Sequence swaps in a minibinder against TusA

The target is the archaeal sulfurtransferase TusA.

Target sequence: MEHINLIGKVCPFVLFYTKKKLETVPSGEKLEVIIDDPTGKETISGWCRTHHHEVLEISESEGRIKVIIKKH

Starting binder sequence: SNEARRAERILRRLWPHIQRSVRRVVRDMAAAGVPLDERSLARGSIAVLGRAFRYAPVPRREQEDFVDTVVEMVAMQ

The two are predicted to dock like this:
């Protein structure tokens, strides 16, 4: 499973870097995204929905948000 | 890379201005009866984003993706 740490990033960089990293992820594989921007989970989820990537998990602990995406 | 981090800092400082300018483009297009599809929004916003790239150049092959991201973010709000 690939991962990207975006702690400290805000709009529009959270989504921009998630999209760029996901380009390198093979179809059917997973990407773990770590963020601390509270709006980022909804932004990533909304984008994934319209681009047919599946959000497998959203979890939050101690100000960190983890989003796991399965690349379509 | 060091250039990418510098570009992020500059664009982050410009982000409120970018948001306001893109929202104004959307408002003006709606008032003029111009369709608000993705292509029209990107075209209407390119002048604002082109100026931002002068101060914080994003590599050319990534600029279209960045424009799409900005338009998507503004449309979602």
């Amino acid at each position: 499973m690939e991962h990207i740490n975006l702690i400290g990033k805000v709009c529009p960089f959270v989504l921009f870097y998630t999209k760029k990293k996901l380009e390198t992820v093979p179809s059917g594989e997973k990407l773990e995204v770590i963020i601390d921007d509270p709006t980022g989970k909804e932004t990533i989820s909304g984008w994934c929905r319209t681009h047919h990537h599946e959000v497998l998990e959203i979890s939050e602990s101690e100000g960190r948000i983890k989003v796991i995406i399965k690349k379509h | 890379s060091n250039e990418a981090r510098r570009a992020e800092r500059i664009l982050r400082r410009l982000w409120p201005h970018i948001q306001r300018s893109v929202r104004r483009v959307v408002r003006d297009m709606a008032a003029a009866g111009v369709p608000l599809d993705e292509r029209s929004l990107a075209r209407g916003s390119i002048a604002v984003l082109g100026r931002a790239f002068r101060y914080a150049p994003v590599p050319r092959r990534e600029q279209e993706d960045f424009v799409d991201t900005v338009v998507e973010m503004v449309a979602m709000q």

All structures here are predicted, and the effect of each swap is computed from them rather than measured.

Step 1. M73->G in the binder is strongly disfavored by the calculation. M73, on helix 3, rests against target C11, P12 and L15, and with glycine the binder has no reliable placement. The likely causes are lost nonpolar contact and glycine's tendency to loosen a helix. The starting design remains the current lead.

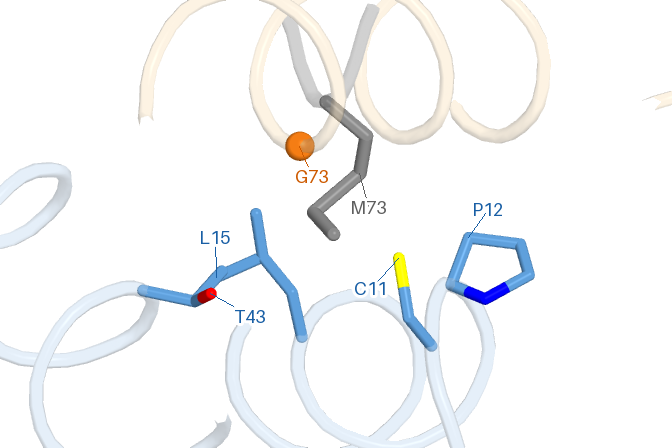
M73->G beside target C11, P12, L15 and T43, with the old side chain gray, the new one orange and target residues blue. Only one of the repeated predictions is pictured each time, with dashes for its possible hydrogen bonds; some don't hold up in repeat predictions, and the text doesn't count them.

Step 2. The calculation strongly favors E64->R/D68->N, which becomes the current lead. On helix 3, position 64 has no stable target contact and position 68 only grazes target K19, both before and after. Binder R12 moves from target V10 to F13. Shedding negative charge near target K19 and K20 may help, but this step cannot separate the two swaps.

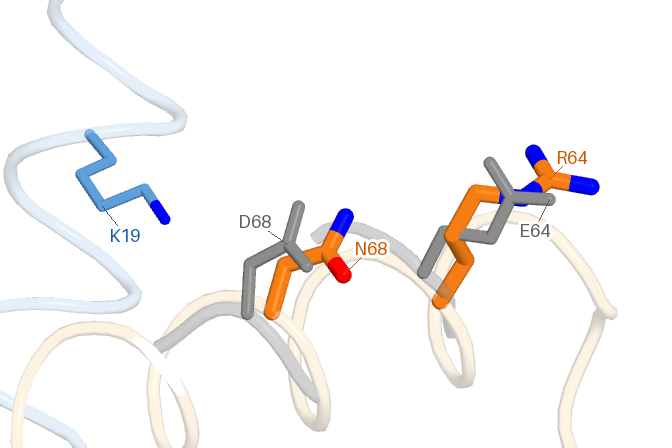
E64->R/D68->N with target K19.

Step 3. A52->S is strongly disfavored. A52, on helix 2, makes no lasting contact with the target, yet the serine variant cannot be docked with confidence. The contacts do not explain this.

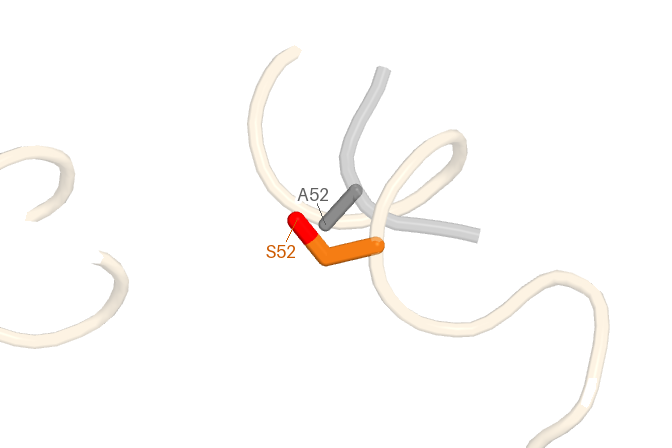
A52->S, with the variant laid onto the earlier pose.

Step 4. R61->Y/M76->P is also heavily disfavored. Binder R61 gives up a salt bridge to target E23, along with its closeness to the like-charged K20, and position 76 leaves target G46 and W47. Neither replacement engages the target. Proline may also distort the end of helix 3, though either swap could be responsible.

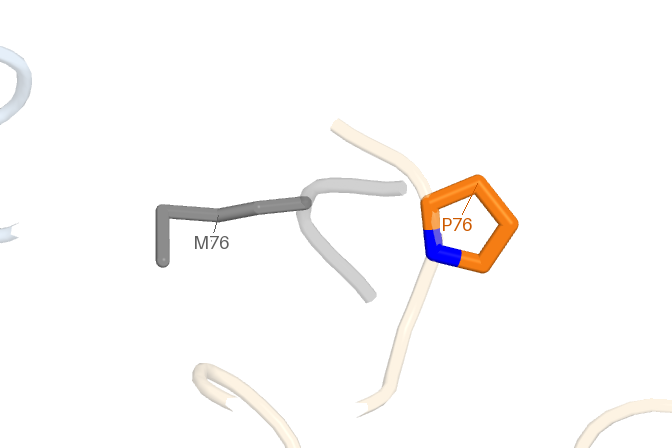
M76->P, with the old binder laid onto the new pose.

Step 5. M29->W is favored by a wide margin and joins the current lead. Neither side chain at this helix 1 position holds a target contact, but the pose shifts. Binder V48 now meets target P12, and A52 meets target P12 and F13, while binder E8 lets go of target K9, F13 and Y17. Tryptophan probably acts indirectly, bringing helix 2 against this nonpolar patch.

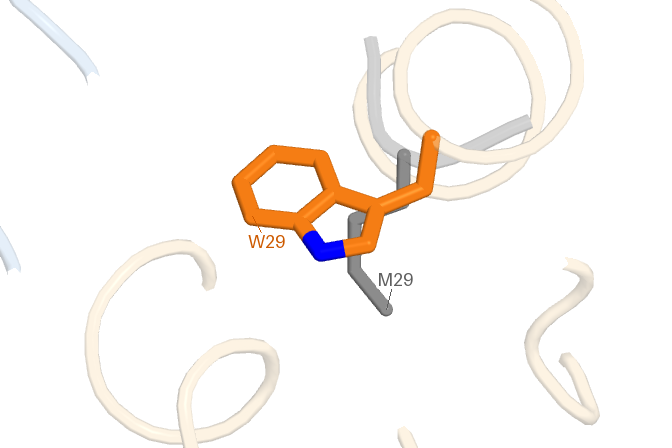
M29->W, with the old binder laid onto the new pose.

Step 6. A52->S, tried on this new lead, is strongly disfavored. A52 now lies against target P12 and F13, and with serine no dependable complex emerges. A hydroxyl may be awkward there, but the same result arose without those contacts, so an effect on the binder's own fold is also plausible.

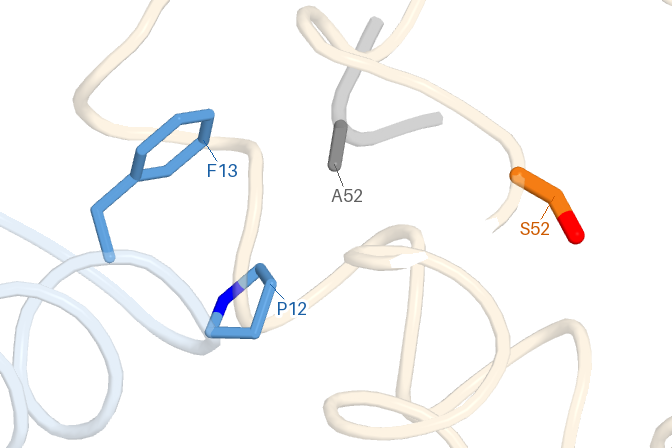
A52->S laid onto the earlier pose, with target P12 and F13.

Step 7. The calculation strongly disfavors A56->F/F66->T. Loop residue A56 touches target F13, and F66 on helix 3 sits among target P12, F13 and F16. The variant has no reliable pose. Threonine probably cannot fill the space the ring leaves, although added bulk in the loop may contribute.

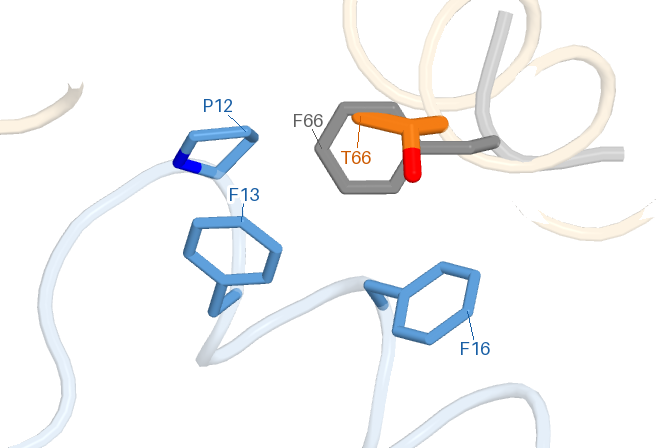
F66->T with target P12, F13 and F16.

Step 8. V48->E is heavily disfavored. Valine lies against target P12, whereas glutamate finds no stable partner. The binder shifts, pulling A52 off target P12 and F13 and bringing its own L11, W15 and P57 onto that patch. A charge seems poorly suited to facing the proline ring.

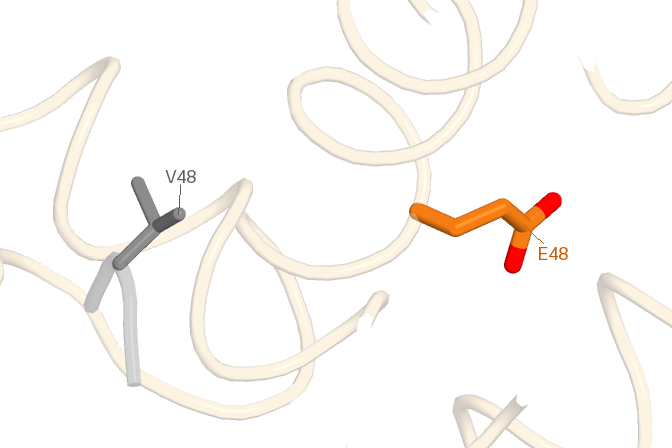
V48->E, with the old binder laid onto the new pose.

Step 9. V26->I is neither favored nor disfavored, and is not kept. This helix 1 position stays out of contact either way. Binder D65 loses its contact with target F16 and its salt bridge to K19, but also moves away from the like-charged target E23, with no apparent net cost.

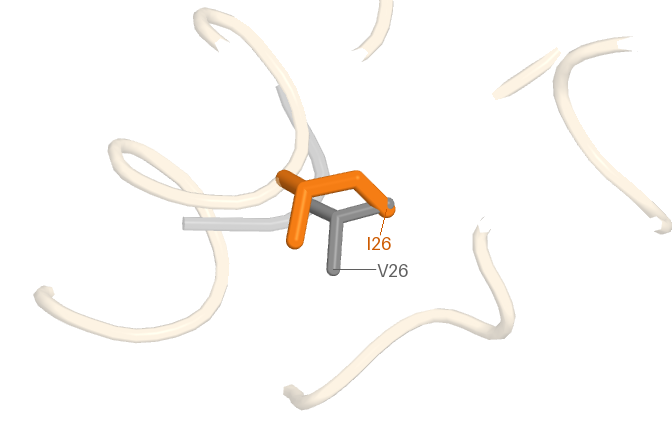
V26->I, with no target residue close enough to draw.

Step 10. Y55->E/T69->Q comes out strongly disfavored. Y55 on helix 2 covers target V10 and F13, while T69 on helix 3 contacts target L15, F16 and K19 and hydrogen bonds to that lysine. The variant cannot be placed confidently. Both replacements are flexible and polar, and either may suit these largely nonpolar sites badly.

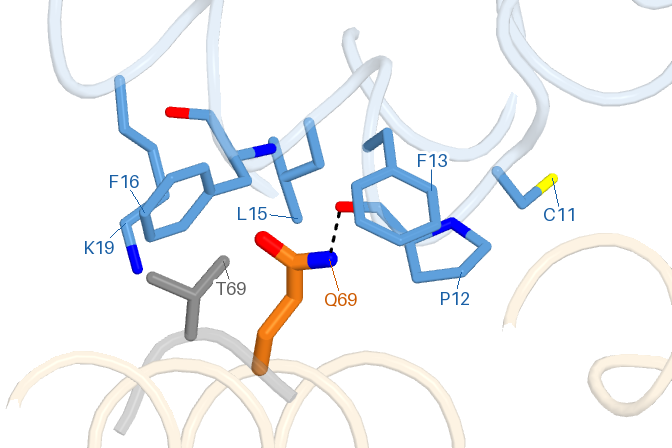
T69->Q with target residues including L15, F16 and K19.

Step 11. The calculation is indifferent to N68->D, so the current lead keeps N68. The restored aspartate only brushes target K19, and binder D65 loses the same contacts as in step 9. This suggests that E64->R supplies most of the gain in step 2, although the pose has since changed.

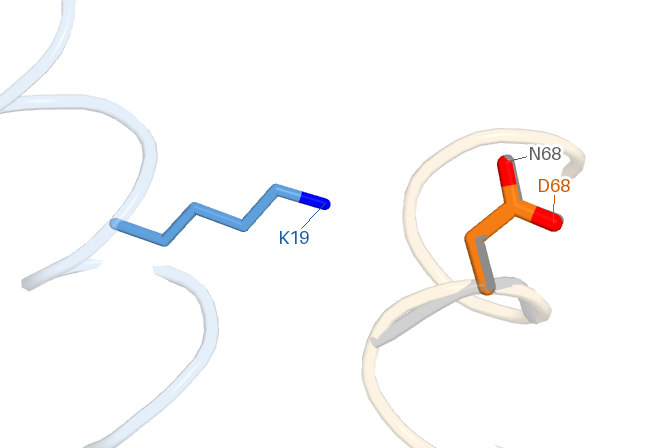
N68->D with target K19.

Step 12. E62->H/E72->H is disfavored. Position 62 stays against target F16. At position 72, hydrogen bonds to target W47 and H51 give way to packing against W47, T50 and H51 and a hydrogen bond to T50. Binder T69 also loses its hydrogen bond to target K19. The new packing may not repay the lost polar interactions.

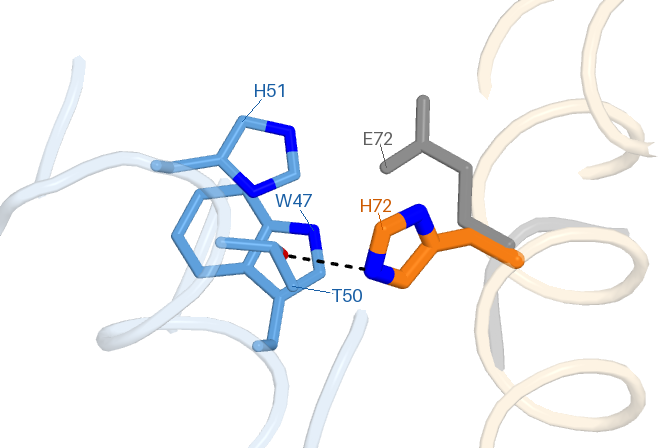
E72->H with target W47, T50 and H51.

Step 13. T69->I/E72->S is strongly disfavored by the calculation. Isoleucine keeps threonine's neighbors and reaches target W47, but cannot hydrogen bond to target K19. Serine drops glutamate's bonds to target W47 and H51, only skimming the histidine. As in step 12, polar interactions vanish at both positions, suggesting that this edge needs more than nonpolar contact.

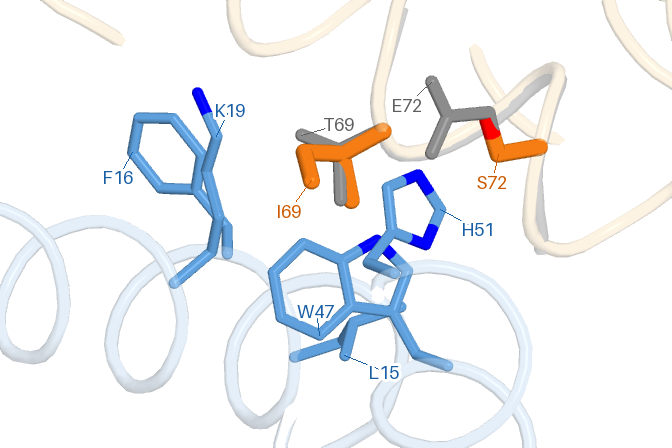
T69->I/E72->S with target L15, F16, K19, W47 and H51.

Step 14. V58->I/M76->V is disfavored by a wide margin. In the current lead, loop residue V58 touches target F13 and M76 reaches target G46 and W47, but the variant has no trustworthy pose. Valine is shorter than methionine and less suited to a helix, which may matter, though the loop swap could share the blame.

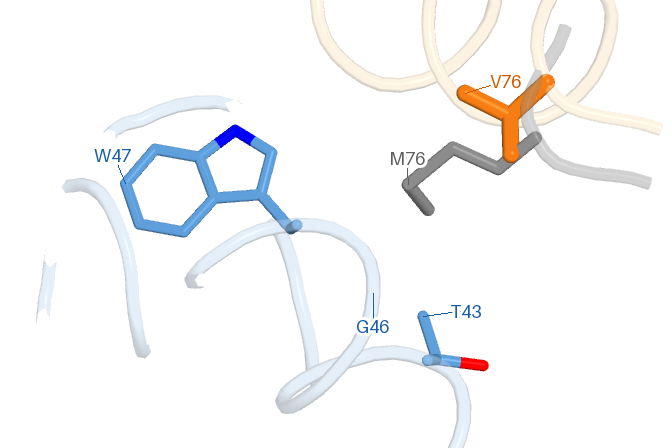
M76->V with target T43, G46 and W47.

Step 15. The calculation heavily disfavors Y55->A. Removing the ring ends the contacts with target V10 and F13. Binder V48 and A52 also lift off, and E8 returns to target K9 and F13, as in the starting design. Y55 therefore appears to anchor helix 2 on the target.

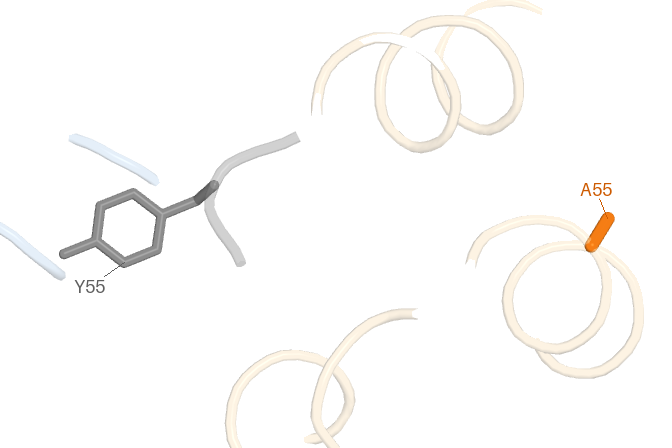
Y55->A, with the old binder laid onto the new pose.

Step 16. A56->F/M76->L is disfavored. F56 still touches target F13, and L76 still meets target G46 and W47. However, binder A52 leaves target P12 and F13, and Y55 leaves target V10. This loosening of helix 2 may outweigh new contacts, such as binder W29 against target T50 and a salt bridge from E72 to target K19.

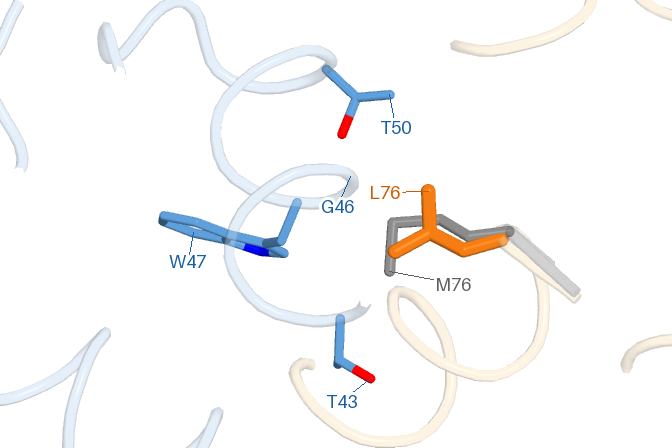
M76->L with target T43, G46, W47 and T50.

Step 17. Q19->L/V26->I is favored by the calculation, and both swaps enter the current lead. Neither helix 1 position has a stable target contact before or after. Since V26->I alone makes no clear difference, the gain likely comes from L19 or from the pair, perhaps through better packing within the binder.

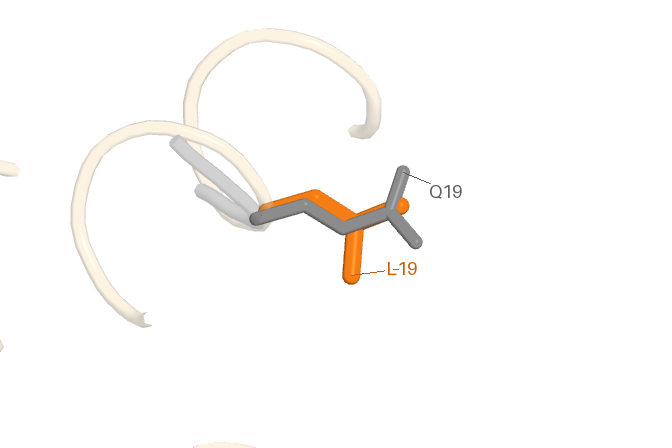
Q19->L, with no target residue close enough to draw.

Step 18. A42->V/A52->S is neutral in the calculation and is not kept. Position 42 stays off the target, and S52 retains alanine's contacts with target P12 and F13. Binder E72 trades its hydrogen bond to target H51 for a salt bridge to K19. Serine can evidently fit here, perhaps because V42, or the lead's L19 and I26, steadies the fold.

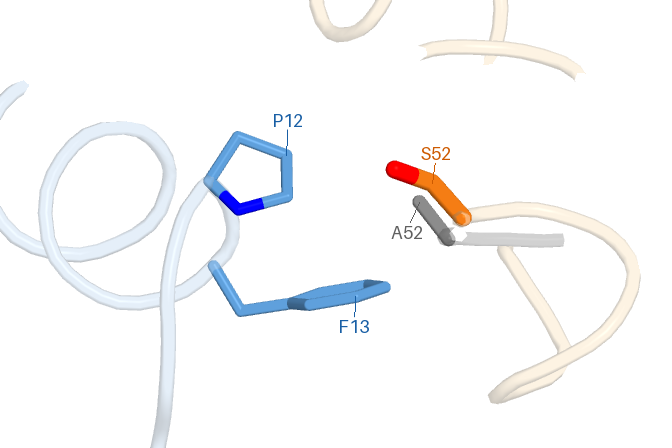
A52->S with target P12 and F13.

The best design overall comes from step 17. It carries Q19->L/V26->I/M29->W/E64->R/D68->N, is strongly favored over the start and has a confidently predicted interface.

Final binder sequence: SNEARRAERILRRLWPHILRSVRRVIRDWAAAGVPLDERSLARGSIAVLGRAFRYAPVPRREQRDFVNTVVEMVAMQ

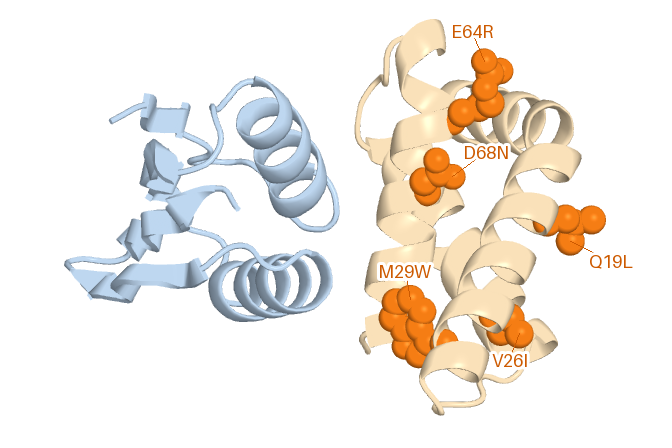
The final complex, with the target pale blue, the binder pale orange and side chains that differ from the start as orange spheres.

The predictions favor a binder that covers target V10, P12, F13, L15 and F16 with mostly nonpolar side chains from helices 2 and 3 and the loop between them. That means aromatic rings at binder positions 55 and 66, compact residues at 48, 52, 56 and 58, and long, flexible methionines at 73 and at 76, which reaches target G46 and W47. Single swaps support V48, Y55 and M73, whereas the case for A56, V58, F66 and M76 rests on paired swaps.

At the polar edge, the predictions favor hydrogen bonding side chains at binder 69 and 72, facing target K19 and H51, while D65 pairs with target K20 in the final model. Away from direct contact, they favor tryptophan at 29, and probably leucine at 19 and arginine at 64. They disfavor a negative charge at 48, trimming the side chain at 55 or 73, and giving up the hydrogen bonds of T69 and E72 together. Serine at 52 is a risk that depends on the rest of the binder.